The target is a galectin, with this sequence: MAGSFNVPHRTSLPEGIRVGTVLRIRGLVPDKAGRFYVNLLCSEEPGSDAALHFNPRLDESTVVFNSLERGTWGAEERGSGIPFQRGQPFDVLLIATEDGFKAVIADSEYHHFRYRIPPGRVRALEVGGDLQLELVKIF

The starting binder was a nanobody, numbered here sequentially along its chain: QWQLVESGGGLVQAGGSLRLSCTASGFISDYFFVGWYRQTAGNEREWVAFILSKNYKDYADSVKGRFTISRDNAKNTVYLQMNSLKPEDTAVYYCAAIGDDEDPPSWGQGTPVTVSS

Computed backbone of the complex, before any changes:
């Protein structure tokens, strides 16, 4: 089947995330992309807490990592540089390690986001914003 | 159809060593991720180690310093070198791999490891 998904895309994670879980997201950054995101949500309901908000920002040339608790964003963490290019494909791994989520992009560690919300509370993955989504796999 | 084959398990005394091997039906070098997991009867599968590329590896805290994951592309194999084995390392060990294409990853059949006290 040809590779685009409808965006935003949701996948249920009814058993949550444990150490060793790998989330793989592949896609294409459109020519006029501003931002896209991957959310690890603690419920499937509107207004859910997010254990991770992974937010590549082409318009700011960085990737922002954050958490959301009871409608309030935590402190932003920003990686160095922007490992995405408009018009180009990408391949992101988000890996649950013992002390945080590691983002590995183009075969290189980009940032390590220490847990603020236990990963076992995650119940859904959401991918949205300015991207053409081609693959989402959870291991 | 993909198949993963684990090998190298067996019975070993505590303090001993084993090397596990993981081979996919295609070239293992085509996979971004190869991970080792282990499972005892009636329990959930537990992560042990992974290798994403020639440069990036990580390990569960319980095995750090004792286990080493490596990739030998000439032999189309990912290895798990297990040193200083303990009885609590007794389990069936599985590998899992993620390739470049759209094919879903598969689990292998597993290789049993028994560490006697």
């Amino acid at each position: 089947m040809a590779g685009s998904f409808n965006v935003p895309h949701r996948t249920s994670l009814p058993e949550g995330i444990r150490v060793g879980t790998v989330l793989r997201i592949r896609g294409l950054v459109p020519d006029k992309a501003g931002r896209f995101y991957v959310n690890l949500l603690c419920s499937e309901e509107p207004g859910s807490d997010a254990a991770l908000h992974f937010n590549p920002r082409l318009d700011e040339s960085t990737v922002v990592f954050n958490s959301l608790e009871r409608g309030t964003w935590g402190a932003e963490e920003r990686g160095s540089g922007i490992p995405f290019q408009r018009g180009q494909p990408f391949d992101v791994l988000l890996i649950a390690t013992e002390d945080g989520f590691k983002a590995v992009i183009a075969d290189s560690e980009y940032h390590h986001f220490r847990y603020r919300i236990p990963p076992g509370r995650v119940r859904a993955l959401e991918v949205g914003g300015d991207l053409q989504l081609e693959l989402v796999k959870i291991f | 159809q993909w198949q993963l084959v684990e090998s190298g398990g067996g019975l070993v005394q505590a303090g001993g060593s084993l090397r596990l091997s993981c081979t996919a039906s295609g070239f293992i070098s085509d996979y971004f991720f190869v991970g080792w997991y282990r499972q005892t009867a009636g329990n959930e599968r537990e992560w042990v180690a992974f290798i994403l590329s020639k440069n990036y590896k990580d390990y569960a805290d319980s095995v750090k310093g004792r286990f080493t994951i490596s990739r030998d592309n000439a032999k189309n194999t990912v290895y798990l070198q297990m040193n200083s084995l303990k009885p609590e390392d007794t389990a069936v060990y599985y590998c899992a791999a993620i390739g470049d294409d759209e094919d879903p990853p598969s689990w292998g059949q597993g290789t049993p490891v028994t560490v006697s006290s």

All structures and binding effects described below were predicted by computation, and none was measured in a laboratory.

## Step 1: F33D and K54G

In the starting template, F33 of CDR1 rested on target V22, while K54 of CDR2 had no stable contact. F33D with K54G reduced predicted binding. D33 formed a salt bridge with target R24 and G54 grazed target D107, but the pose shifted and binder Y37 and S53 lost their hydrogen bonds. The bridge probably did not repay those losses.

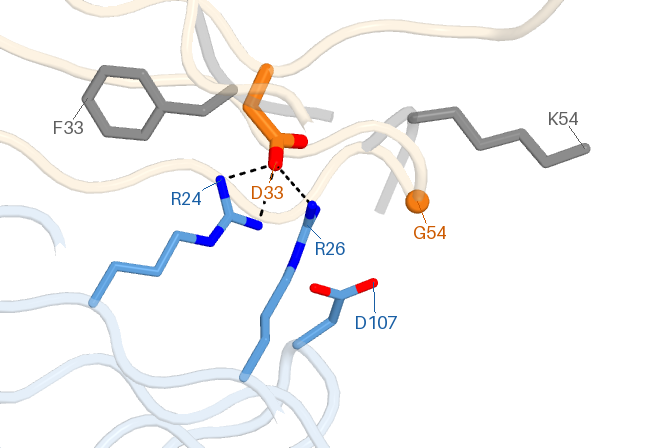
F33D and K54G near target R24, R26 and D107, with the old binder laid onto the new pose (old side chains gray, new ones orange, target residues blue). These views use one predicted model apiece and draw its polar contacts as dashes; a bond that most other predictions lack is treated as absent in the text.

## Step 2: S53F and D103I

S53F replaced a CDR2 serine hydrogen-bonded to target D107, and D103I a CDR3 aspartate with a backbone hydrogen bond to target K137. Predicted binding was greatly reduced. No reliable pose emerged, so the contacts cannot explain the loss.

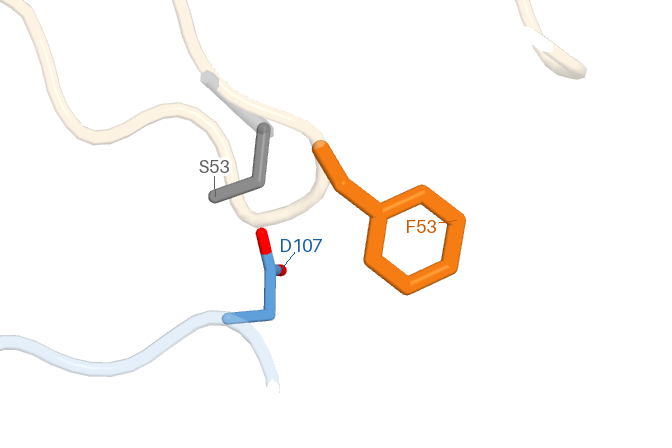
S53F beside target D107, with the variant laid onto the earlier pose.

## Step 3: F50L

F50L shrank a CDR2 side chain that lay against target I95, and predicted binding was reduced. L50 only brushed target V22, suggesting that leucine lacked the ring's reach across this hydrophobic patch.

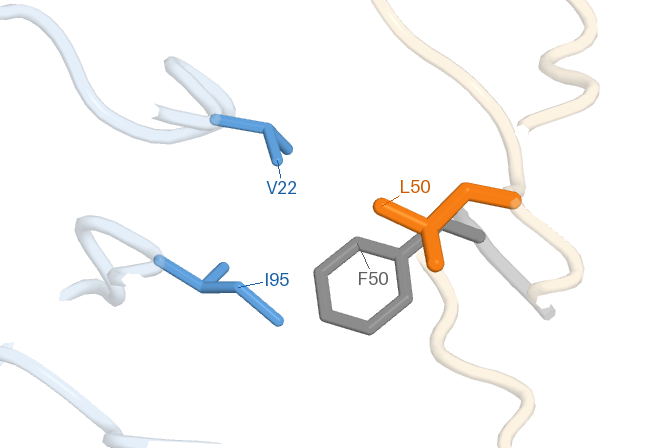
F50L with target V22 and I95.

## Step 4: L52F

L52F enlarged a CDR2 residue that touched target L93. The edit reduced predicted binding, leaving the starting design as the template. F52 reached target L93, V104 and D107. A ring pressed against aspartate may have been a poor match, since burying a charge is costly.

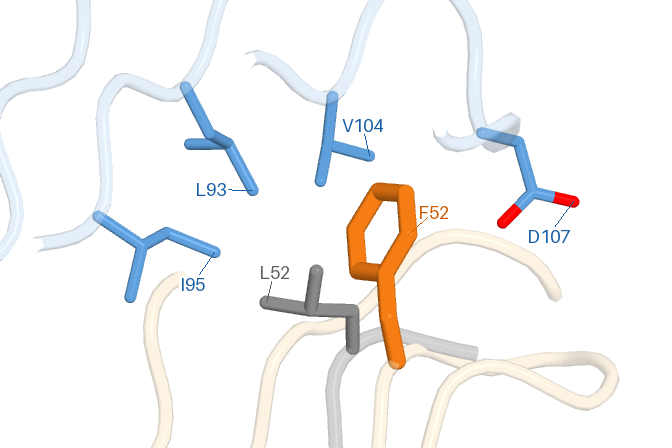
L52F among target L93, I95, V104 and D107.

## Step 5: L52F and K54G

This step paired L52F, at the contact with target L93, with K54G, at a lysine without a lasting partner. Predicted binding was greatly improved, and the variant became the template.

F52 now lay on target V22, L93 and I95, an entirely hydrophobic set of strand residues, while G54 skimmed target D107. Binder F32 gained contact with target L93, and binder F33 moved from target V22 to F139. Only K54G separated this design from step 4, so the flexible glycine plausibly let the loop seat the ring better.

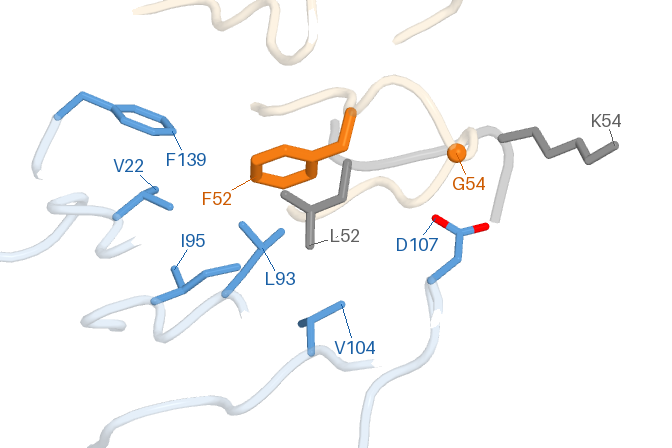
L52F and K54G with target V22, L93, I95, V104, D107 and F139.

## Step 6: I98L

I98 in CDR3 sat against target K137 and F139. I98L improved predicted binding and was carried forward. L98 kept only the contact with target F139, and backbone hydrogen bonding to target K137 passed from binder D101 and D103 to E102. Moving the side chain's branch away from the backbone may have helped the loop settle along the target strand.

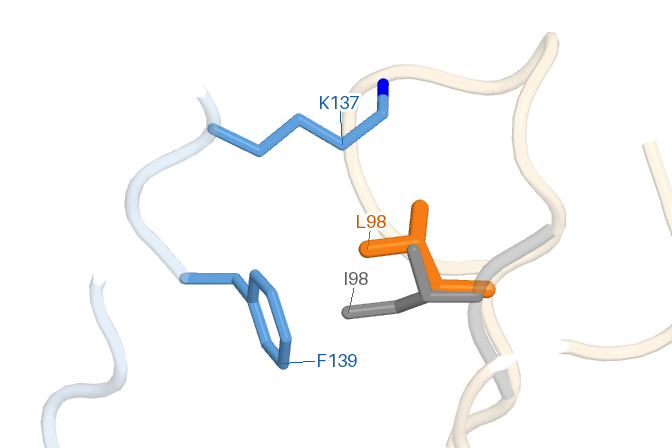
I98L beside target K137 and F139.

## Step 7: F33D and D58E

F33D removed a ring from target F139, while D58E lengthened a CDR2 acid that formed a salt bridge with target K102. Predicted binding was essentially unchanged, and the template stayed.

D33 paired with target R24, and E58 kept the bridge to target K102 while approaching the like charge of target E109. Binder F32 lost its packing on target R24 and L93. Gains and losses may have cancelled.

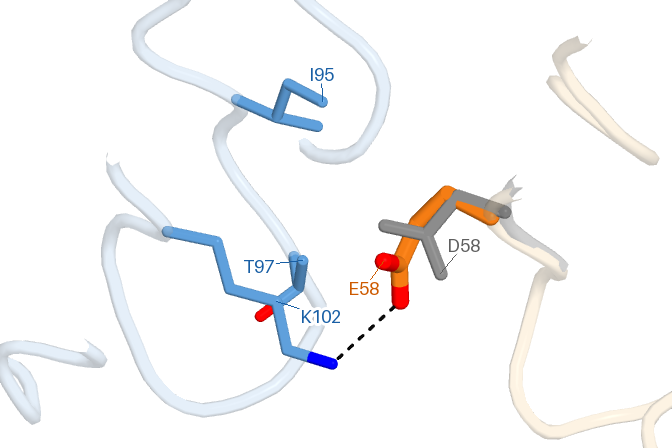
D58E with target I95, T97 and K102.

## Step 8: S53R and E102Q

Binder S53 had no regular partner in this template, whereas E102 made a backbone hydrogen bond to target K137. With S53R and E102Q, predicted binding was sharply reduced.

R53 found no partner either. Q102 made only glancing contacts with the target's N-terminus and E134 through K137, and binder W47 came away from target E98. A loosened CDR3 could be responsible, but neither edit was tested alone.

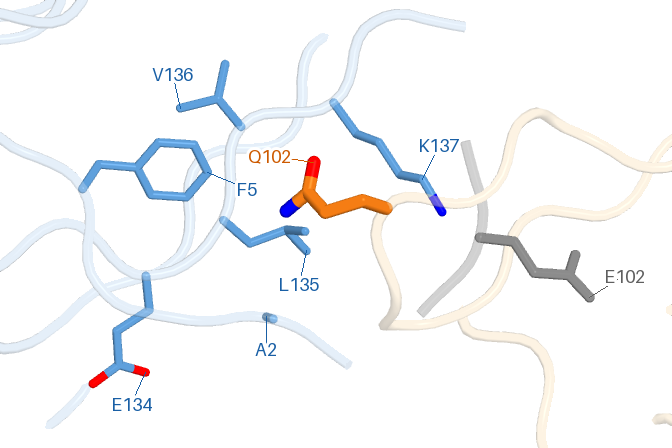
E102Q near target A2, F5 and E134 through K137, with the old binder laid onto the new pose.

## Step 9: V34L

V34L altered a CDR1 residue that did not engage the target. It left predicted binding about the same and was not kept. L34 also stayed clear of the target, which probably explains why the extra carbon mattered little.

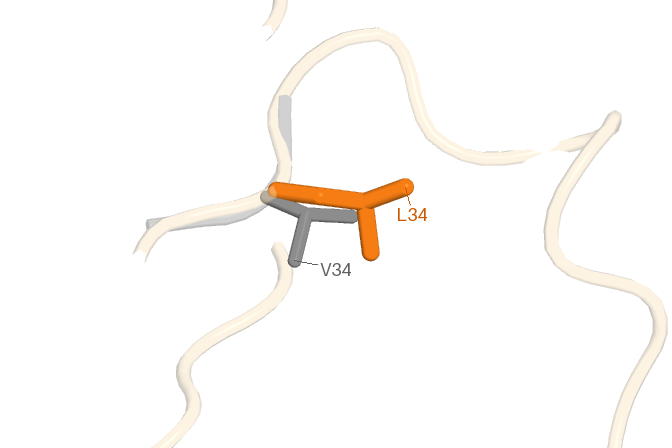
V34L, with no target residue close enough to draw.

## Step 10: F33D

Here F33D came alone, replacing the ring that lay on target F139. Predicted binding was greatly reduced. D33 again bridged to target R24, but binder F32 lost target R24 and L93, and binder W47 lost its hydrogen bond to target E98.

An exposed salt bridge was apparently a poor substitute for aromatic packing. The comparison also suggests that D58E had offset the damage in step 7.

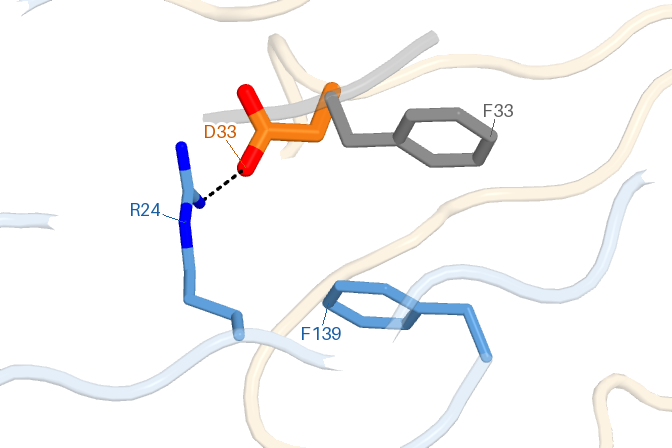
F33D with target R24 and F139.

## Step 11: Y31N and P104E

Y31N in CDR1 and P104E in CDR3 changed residues with no consistent target contact. Together they reduced predicted binding. N31 grazed target R24, and E104 remained unengaged. Binder F33 took over target R24 and L93 from F32, and binder W47 lost its hydrogen bond to target E98. The effect was probably indirect, through loop shape, and cannot be assigned to either edit.

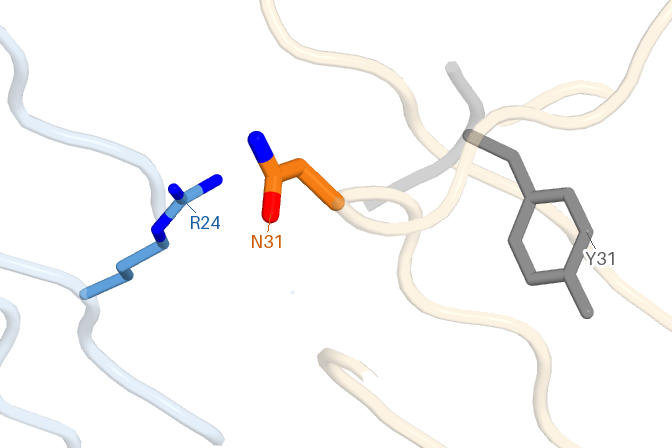
Y31N near target R24, with the old binder laid onto the new pose.

## Step 12: D58E and P104E

D58E extended the acid paired with target K102, and P104E replaced the proline that lacked a target partner. Predicted binding was improved, and both edits entered the template.

E58 held the salt bridge and also leaned on target I95, while binder Y56 added contact with target S108. E104 still had no lasting contact. Glutamate's extra reach at position 58 is the likelier explanation, consistent with steps 7 and 10, though P104E may have contributed.

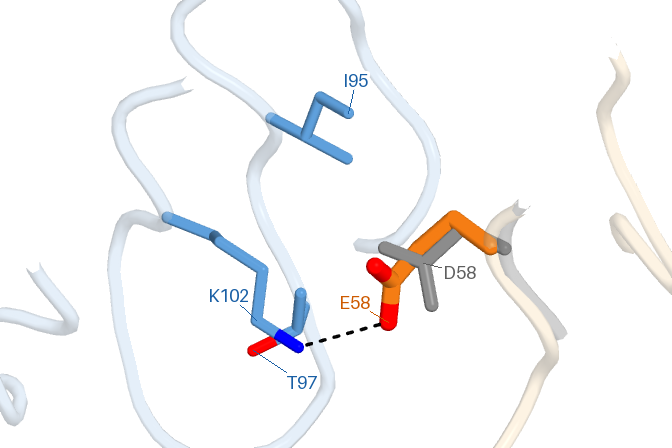
D58E beside target I95, T97 and K102.

## Step 13: F33W and D100W

F33W enlarged the ring on target F139. D100W replaced a CDR3 aspartate that formed salt bridges with target R24 and R26 and a backbone hydrogen bond with target K137. The pair severely reduced predicted binding, and the binder could not be placed with confidence. Lost charge pairing and crowding by tryptophan are both plausible causes.

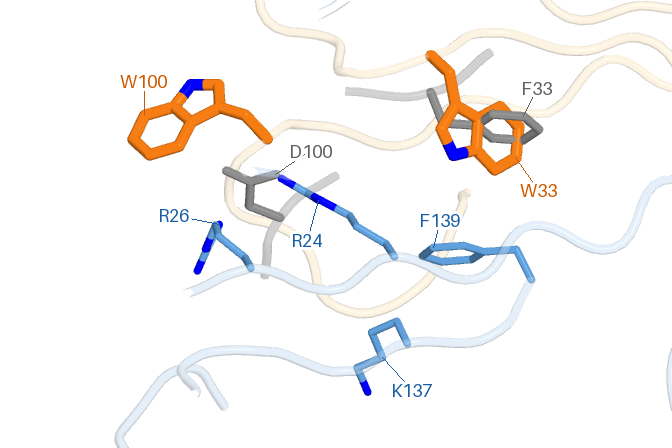
D100W and F33W with target R24, R26, K137 and F139.

## Step 14: F33L and F52L

Binder F33 touched target F139, and F52 covered target V22, L93 and I95. After F33L and F52L, predicted binding was greatly reduced. L33 still met target F139, but L52 retained only target L93, and binder W47 parted from target E98. The smaller side chains probably covered too little of the hydrophobic surface, though their shares of the loss are unknown.

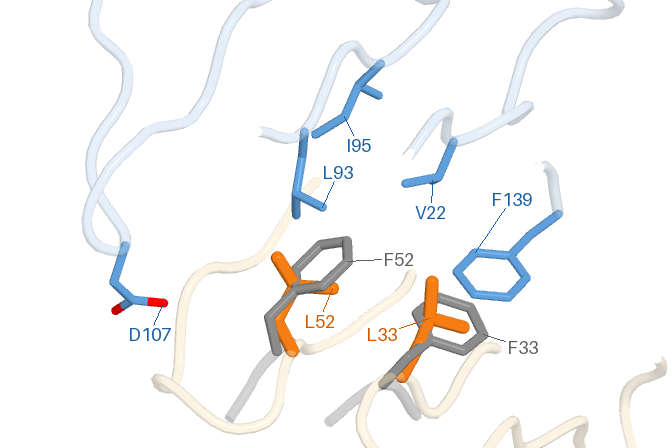
F52L and F33L with target V22, L93, I95, D107 and F139.

## Step 15: F32T and F52M

F32T took a CDR1 ring off target R24 and F139, and F52M replaced the ring on target V22, L93 and I95. Predicted binding was strongly reduced. T32 made no stable contact, while M52 touched target R24, L93 and F139, leaving V22 and I95. A short polar side chain and a flexible one apparently could not jointly stand in for the broad rings.

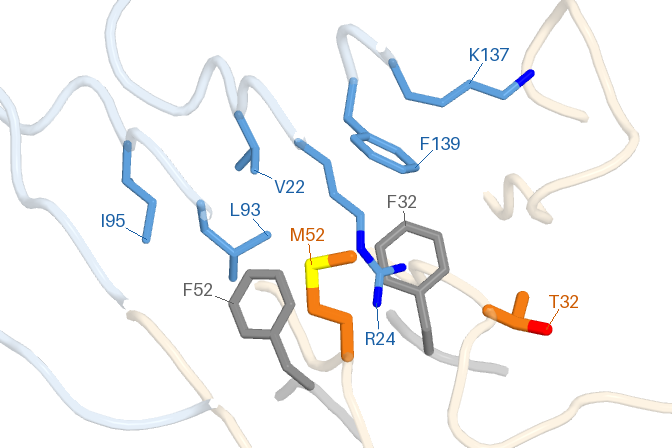
F52M and F32T with target V22, R24, L93, I95, K137 and F139.

## What this galectin wants from a binder

The best design came from step 12 and carried L52F, K54G, D58E, I98L and P104E. Its modelled interface was confident, and its predicted binding was greatly improved over the start.

Its sequence was: QWQLVESGGGLVQAGGSLRLSCTASGFISDYFFVGWYRQTAGNEREWVAFIFSGNYKEYADSVKGRFTISRDNAKNTVYLQMNSLKPEDTAVYYCAALGDDEDEPSWGQGTPVTVSS

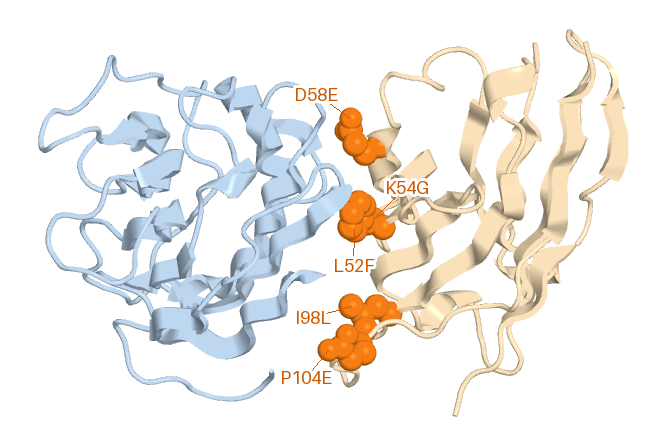
The whole final complex, with the target pale blue, the binder pale orange and side chains that differ from the start as orange spheres.

The predictions favor aromatic cover for the target's hydrophobic strands. Binder F52 lay across target V22, L93 and I95, with F50 alongside on target G20 and V22, but introducing F52 helped only together with glycine at 54. Target F139 gathered binder F32, F33, L98 and P105. Further out, binder W47 covered target V19 and G20 and hydrogen-bonded to target E98, while binder Y56 lay on target V104 and D107 through E109.

Around that core, the predictions favor acids facing the target's basic residues: binder E58 at target K102, binder D100 at target R24 and R26, and binder E44 at target R18. CDR3 also held target K137 through backbone hydrogen bonds. Binder E44, W47, Y56 and P105 were never edited, so their roles rest on modelled contacts alone.

The predictions argue against aspartate at binder position 33 and leucine at 50. Paired edits also caution, less specifically, against giving up the rings at 32 and 52, adding bulk at 53, or putting tryptophan at 33 and 100. Charge was favored where it accompanied hydrophobic packing, as at 58, and disfavored where it replaced that packing, as at 33.